The target is a DUF4376 domain-containing protein from Bacteroidales, and the sequence shown may be only one domain of it. The binder is a nanobody, a single antibody domain. Both chains are numbered sequentially from their first residue.

Target sequence: MNKAIYTERKTLVKYDDNRYMAYLNEEVIEDYVPEVRDGEEAPEPVTGYAYTGTEPDGGTLIASGDMSRDSLINGIIRSRYSQTEEDAIKTHQIELFKNPDIAKAGDYEAEWEAFNAFRTEAIATVDRWLE
Starting design: EVQLLESGGGLVQPGGSLRLSCAASGRAVSLLTMGWFRQAPGKGREFVATIQNIGGTTYYGDSVKGRFTISRDNSKNTAYLQMNSLRAEDTAVYYCAADEAKLTNPSNRYLYDYWGQGTQVTVSS

Structure prediction before any mutation:
């Protein structure tokens, strides 16, 4: 993962017919003072926006054919989880419901919580973009 | 929660050496980008060194390049700053910093989420 900071908020940019560059995991820095060269006065503080992603600029390539809510959410989820991985996580919850005493119960609970937190954040992110 | 604790500061003569340590807790140091910054009285924080997470690429400030070496020991969950050929201008409070991502600009202190409380290094005849 790569982290970069900007002086303007970034959301997403069309990359090609089937992909967008999405700027995820936003951190807001209220009194960011950009670096200056030796001998220059520090500029006035501005709001900074940091993004963490898979790409060198802090963005993440997501697969989406359009800007529909469900397509963007799925694109974000697929950037971290394959469909097979998601299906397995859900199946493990069914196994845990049927038999709470299985040896892997803790592992299955942890992976569900991680997946659900990621999915919840993806939904919140897309809703902010499209509001 | 990631916590960082610096140690190894002290008084040293010009030309001497010190090794600073930064013990991390709450996350494996192999998953952290670890950095050192320093602050002399009346000055802003100056970039000293960084070792990126996975891959271990190192970066140094121009004023310390060739004299200081950053490293880590995953078994002790600790990063180190080896400081050789110390000069009076190296006198500062040295801060350990960390982040969970690879940093696009390691000299930018605003990219580091976690900070230690600092350890004093004094270089004086």

No structure or outcome here is measured: a computational model predicts each interface and scores it, and the changes in binding are read from those scores.

The starting design sits on the target almost entirely through CDR3, its longest loop. The binder's K102, T104 and L111 hold the target's K3 through backbone hydrogen bonds, while the binder's D99 and D113 form salt bridges with that same lysine. Further along, the binder's N105 and S107 hydrogen-bond to the target's E35, N108 hydrogen-bonds to Y32, and Y110 packs against I29, Y32 and V33. The starting design is the first incumbent. Each variant below is compared with the incumbent of the moment and replaces it only if predicted to be better.

What happens when the mutation is L to R at position 103, in the middle of CDR3?

Prediction: this variant is strongly deleterious, and the incumbent stays. L103 packs on the target's K3, whereas the model finds no reliable placement for R103. A likely reason is charge: arginine brings a positive group towards a lysine that is also positive.

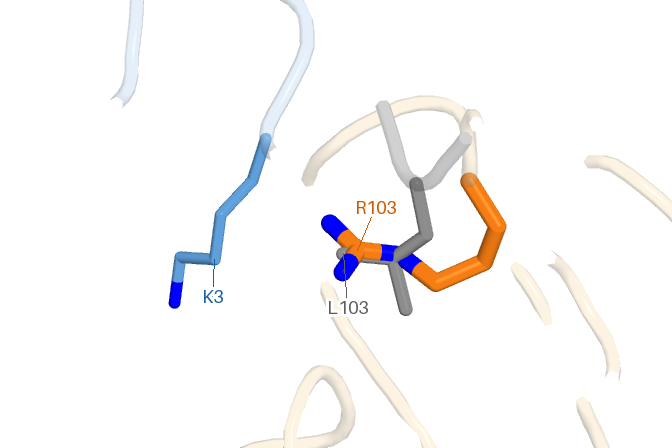
L to R at position 103, with the old side chain in gray, the new one in orange and the target's K3 in blue. Throughout, dashed lines are the polar contacts of just the one model drawn; a bond that most other predictions lack is treated as absent in the text.

What does the mutation N to Y at position 108 do, further along CDR3?

Prediction: computed binding goes down, so the starting design remains the incumbent. N108 hydrogen-bonds to the target's Y32, and the model cannot settle Y108 with any confidence. The larger aromatic ring may simply be too big for a spot that holds a small polar side chain.

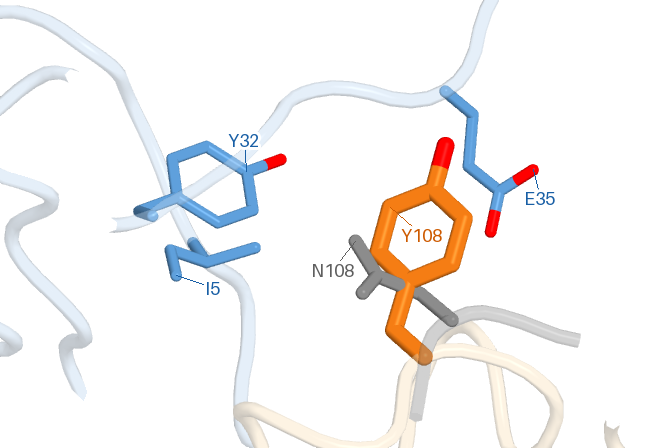
N to Y at position 108, with the target's I5, Y32 and E35.

Two CDR3 mutations now come together: T to V at position 104 and N to D at position 108. How does the pair fare?

Prediction: the variant is more likely to bind, by the model, and becomes the incumbent. V104 gives up a side-chain hydrogen bond to the backbone of the target's K3, but keeps the backbone pairing with K3 and the packing on K3 and A4. D108 keeps the hydrogen bond to Y32, also packs on it, and adds a backbone hydrogen bond to E35. D99 loses its packing on K3. The added contacts at 108 may explain the gain, but the two mutations are not separated.

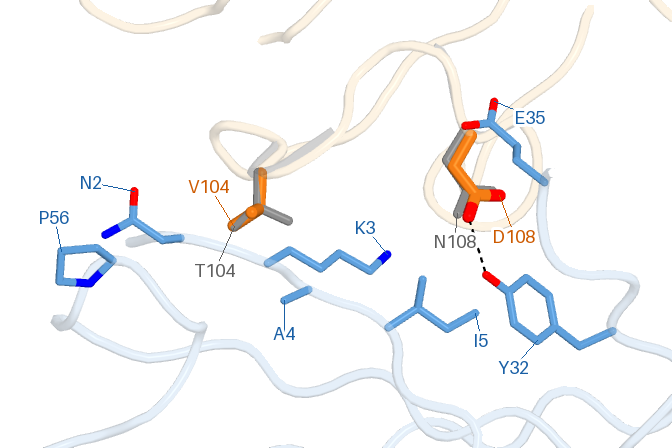
T to V at position 104 and N to D at position 108, near target residues including K3, A4, Y32 and E35.

How does the new incumbent respond to L to A at position 111, late in CDR3?

Prediction: beneficial, and the mutation is carried forward. L111 packs on the target's K3, A4 and I5, and A111 loses all of that packing while keeping its backbone hydrogen bond to K3. The contacts do not explain why losing them helps; they suggest only that the backbone bond matters more here than a large side chain.

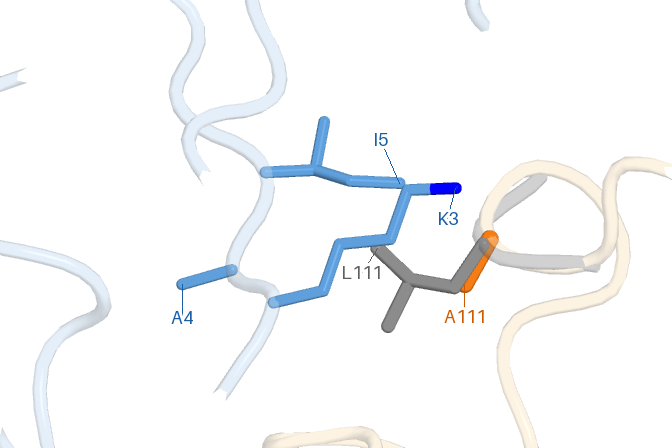
L to A at position 111, with the target's K3, A4 and I5.

What about A to T at position 28, in CDR1?

Prediction: neutral, so the incumbent is unchanged. Neither A28 nor T28 makes a steady contact with the target, which fits the lack of effect.

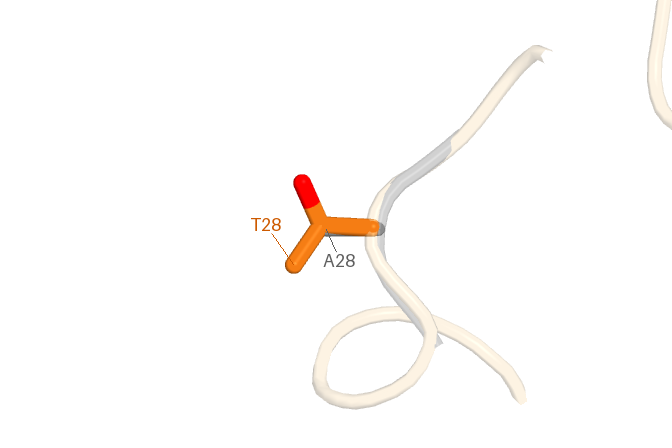
A to T at position 28, where no target residue is close enough to be drawn.

Y110 lies near the end of CDR3. What if the mutation there is Y to E?

Prediction: computed binding goes down by a large margin, and the variant is dropped. Y110 packs on the target's I29, Y32 and V33, while E110 has no dependable position. Glutamate is charged and has no ring, so it is a poor substitute on a largely nonpolar, aromatic patch.

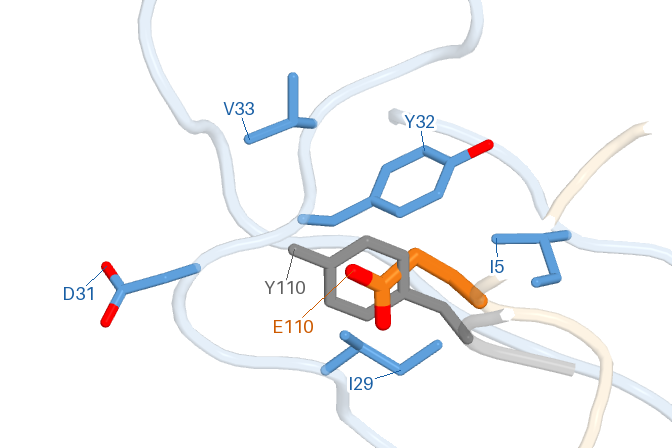
Y to E at position 110, with target residues including I29, Y32 and V33.

The next variant pairs L to I at position 103 with D to Y at position 108. What does the model make of it?

Prediction: it is far less likely to bind, and the incumbent holds. L103 packs on the target's K3, and D108 contacts Y32 and E35; neither replacement is placed with confidence. Tyrosine at 108 already looked unfavorable on the starting design, so it may contribute, but the share due to I103 is unknown.

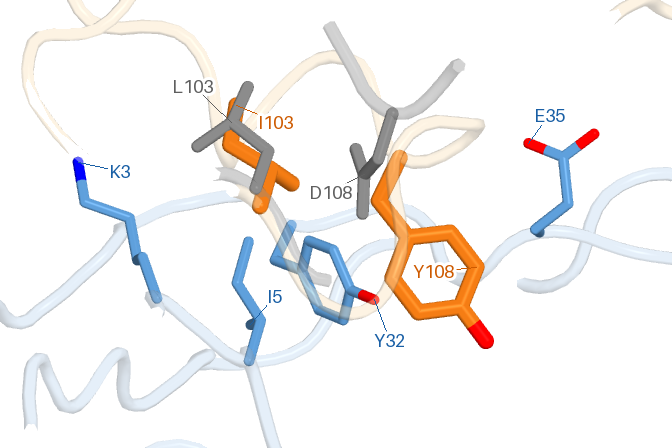
L to I at position 103 and D to Y at position 108, with the target's K3, I5, Y32 and E35.

What does K to N at position 102, early in CDR3, change?

Prediction: the variant is beneficial and becomes the incumbent. The backbone hydrogen bonds to the target's M1 and K3 are kept, and N102 adds one to N2. The gain plausibly comes from exchanging a long charged side chain for a short polar one that finds a polar partner.

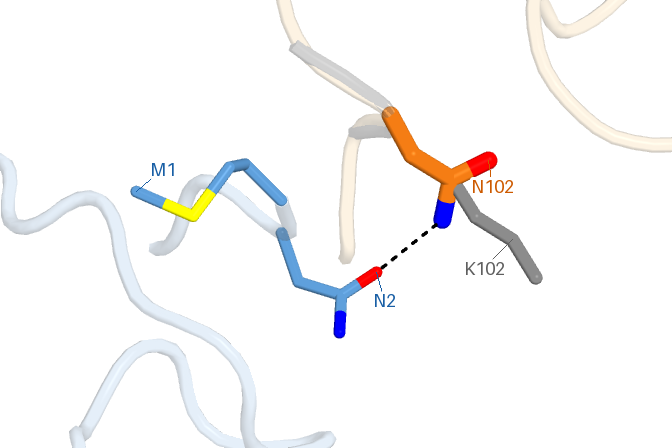
K to N at position 102, with the target's M1 and N2.

Two mutations again, S to K at position 107 and Y to N at position 110. Where does this leave binding?

Prediction: strongly deleterious, with no change of incumbent. S107 hydrogen-bonds to the target's E35 and Y110 packs on I29, Y32 and V33, but neither new side chain gets a trustworthy placement. Losing the aromatic ring is a likely contributor, since Y to E at 110 also fails badly in the model. The effect of K107 cannot be separated out.

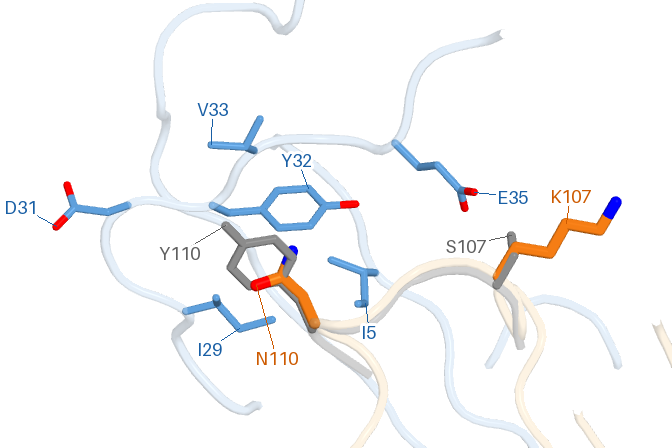
S to K at position 107 and Y to N at position 110, with target residues including Y32, V33 and E35.

Suppose position 107 changes alone, from S to I. What then?

Prediction: computed binding stays about level, and the incumbent is kept. S107's hydrogen bond to the target's E35 gives way to packing by I107 on the same residue, and N105 loses its own hydrogen bond to E35. The new packing may roughly offset the lost polar contacts.

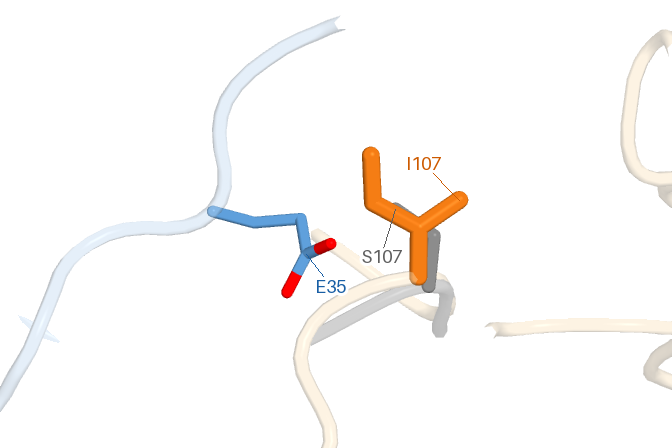
S to I at position 107, with the target's E35.

What if N to D at position 102 is combined with Y to V at position 110?

Prediction: the variant is much less likely to bind, by the model, and is set aside. N102 bonds with the target's M1, N2 and K3, and Y110 packs on I29, Y32 and V33; the model is unsure where D102 and V110 go. Valine is nonpolar but has no ring, which may be part of the problem. What D102 does by itself stays open.

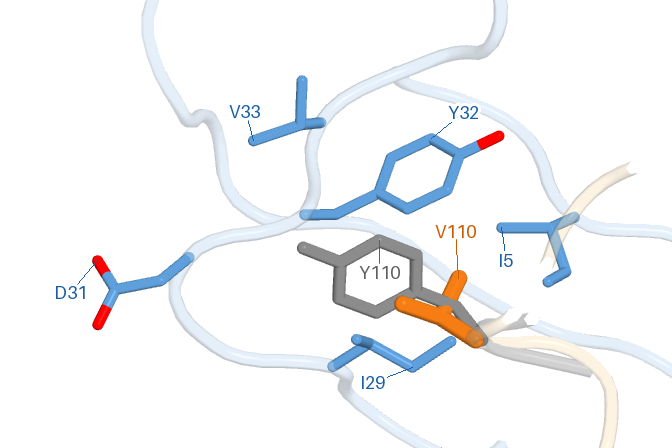
The Y to V mutation at position 110, with target residues including I29, Y32 and V33.

Would a larger nonpolar side chain serve at that position, with Y to I at 110 as the only mutation?

Prediction: no, it is strongly deleterious, and the incumbent stands. I110 is not confidently placed against the target's I29, Y32 and V33, where Y110 packs. Greasiness alone does not seem to be enough; the flat aromatic ring appears to matter.

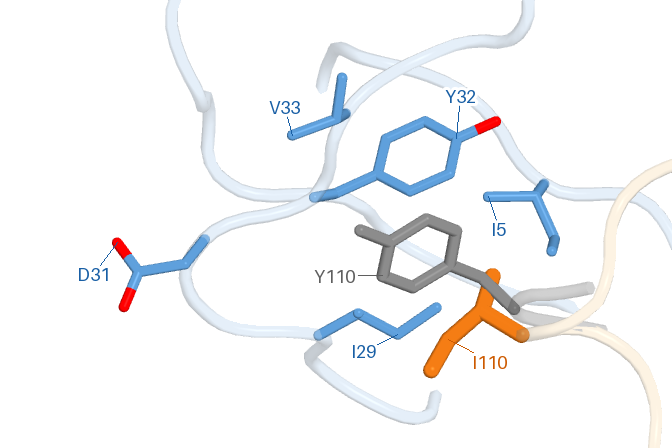
Y to I at position 110, with target residues including I29, Y32 and V33.

And Y to T at position 110, which keeps a hydroxyl group but drops the ring?

Prediction: computed binding falls steeply again, and the mutation is not kept. T110 has no settled pose where Y110 packs on the target's I29, Y32 and V33. A hydroxyl without the ring is evidently a poor stand-in.

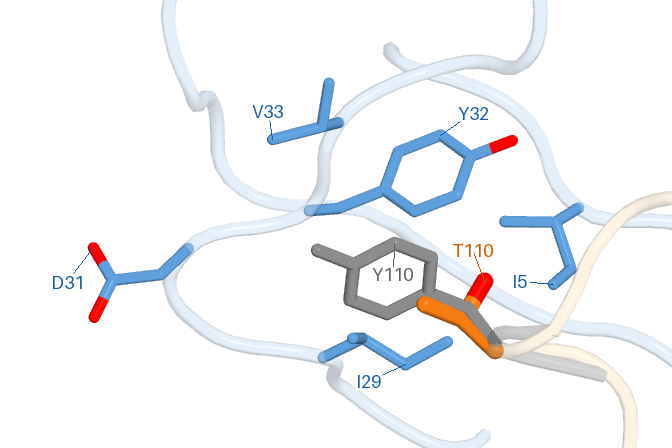
Y to T at position 110, with target residues including I29, Y32 and V33.

Three mutations arrive at once: I to T at position 54 in CDR2, A to F at position 101 and S to I at position 107, both in CDR3. What is the result?

Prediction: beneficial, and the variant becomes the incumbent. I54 has only a marginal contact with the target's M1, and T54 has no steady one. A101 packs on K3, while F101 covers M1, K3 and T52. I107 packs on E35 in place of S107's hydrogen bond, and N105 again loses its bond there. The larger F101 surface is a plausible source of the gain, since I107 alone was neutral, but T54 and F101 are not tested apart.

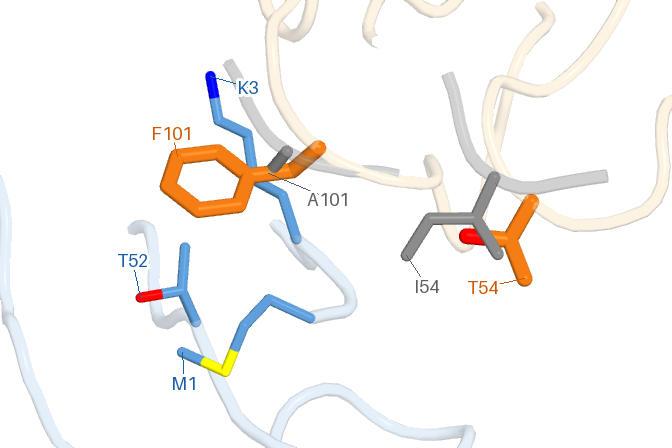
I to T at position 54 and A to F at position 101, with the target's M1, K3 and T52.

How does this incumbent take Y to S at position 110?

Prediction: the variant is deleterious, and the incumbent remains. Y110 now packs on the target's Y32 and V33; S110 keeps only Y32, and N102 loses its packing on N2. Serine is too small to replace the ring's contact surface.

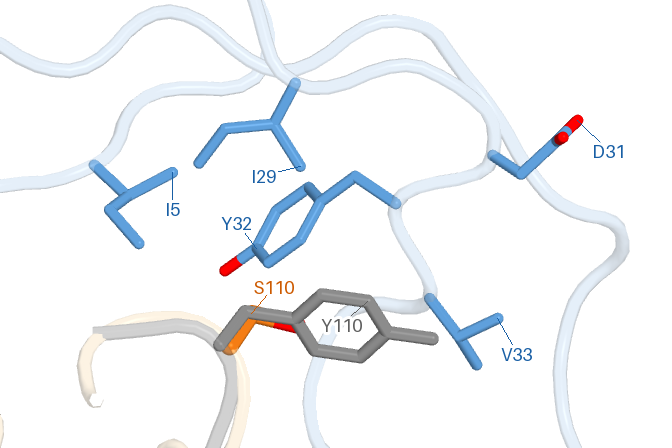
Y to S at position 110, with target residues including Y32 and V33.

Last, what does D to Q at position 113, at the end of CDR3, do?

Prediction: neutral, so D113 stays. D113 forms a salt bridge with the target's K3, and the uncharged Q113 makes no steady contact. D99 also carries a negative charge to K3, which may be why the loss costs so little.

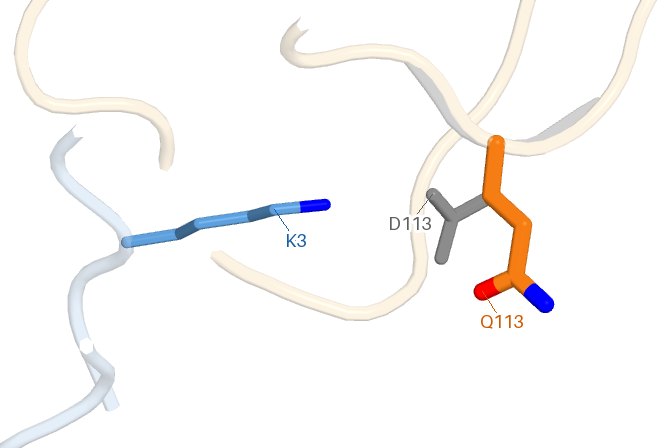
D to Q at position 113, with the target's K3.

The best design overall is therefore the incumbent with T54, F101, N102, V104, I107, D108 and A111. By the model, it is far more likely to bind than the starting design.

Final design: EVQLLESGGGLVQPGGSLRLSCAASGRAVSLLTMGWFRQAPGKGREFVATIQNTGGTTYYGDSVKGRFTISRDNSKNTAYLQMNSLRAEDTAVYYCAADEFNLVNPIDRYAYDYWGQGTQVTVSS

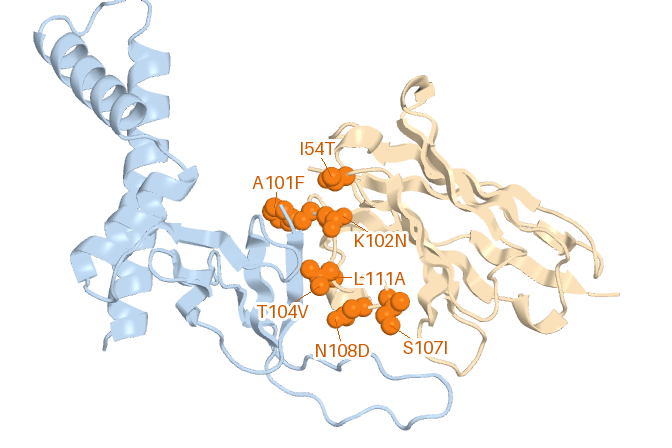
The whole final complex, with the target in pale blue, the binder in pale orange and the side chains that differ from the start as orange spheres.

What does this target want from a binder? The predictions favor a CDR3 that holds the target's K3 by its backbone, through positions 102, 104 and 111, and places an aromatic ring on Y32 and V33. Position 110 is the clearest case: tyrosine is favored over glutamate, isoleucine, threonine and serine, each tested alone, and the asparagine and valine variants, though paired with other mutations, agree.

At 102, a short polar asparagine is favored over lysine. At 111, small alanine is favored over leucine, provided the backbone bond to K3 remains. At 103, leucine is best kept: arginine is strongly disfavored, while isoleucine was seen only in a pair. At 108, tyrosine is best avoided; aspartate looks suitable, but it arrived with V104, so the credit is shared. Phenylalanine at 101 is promising with the same kind of doubt, having come with T54 and I107.

Some positions leave room. Serine and isoleucine are predicted to be about equal at 107, D113 can lose its charge while D99 remains, and position 28 lies away from the target. Above all, the predictions warn against giving up the ring at 110 or placing a positive charge at 103, beside K3.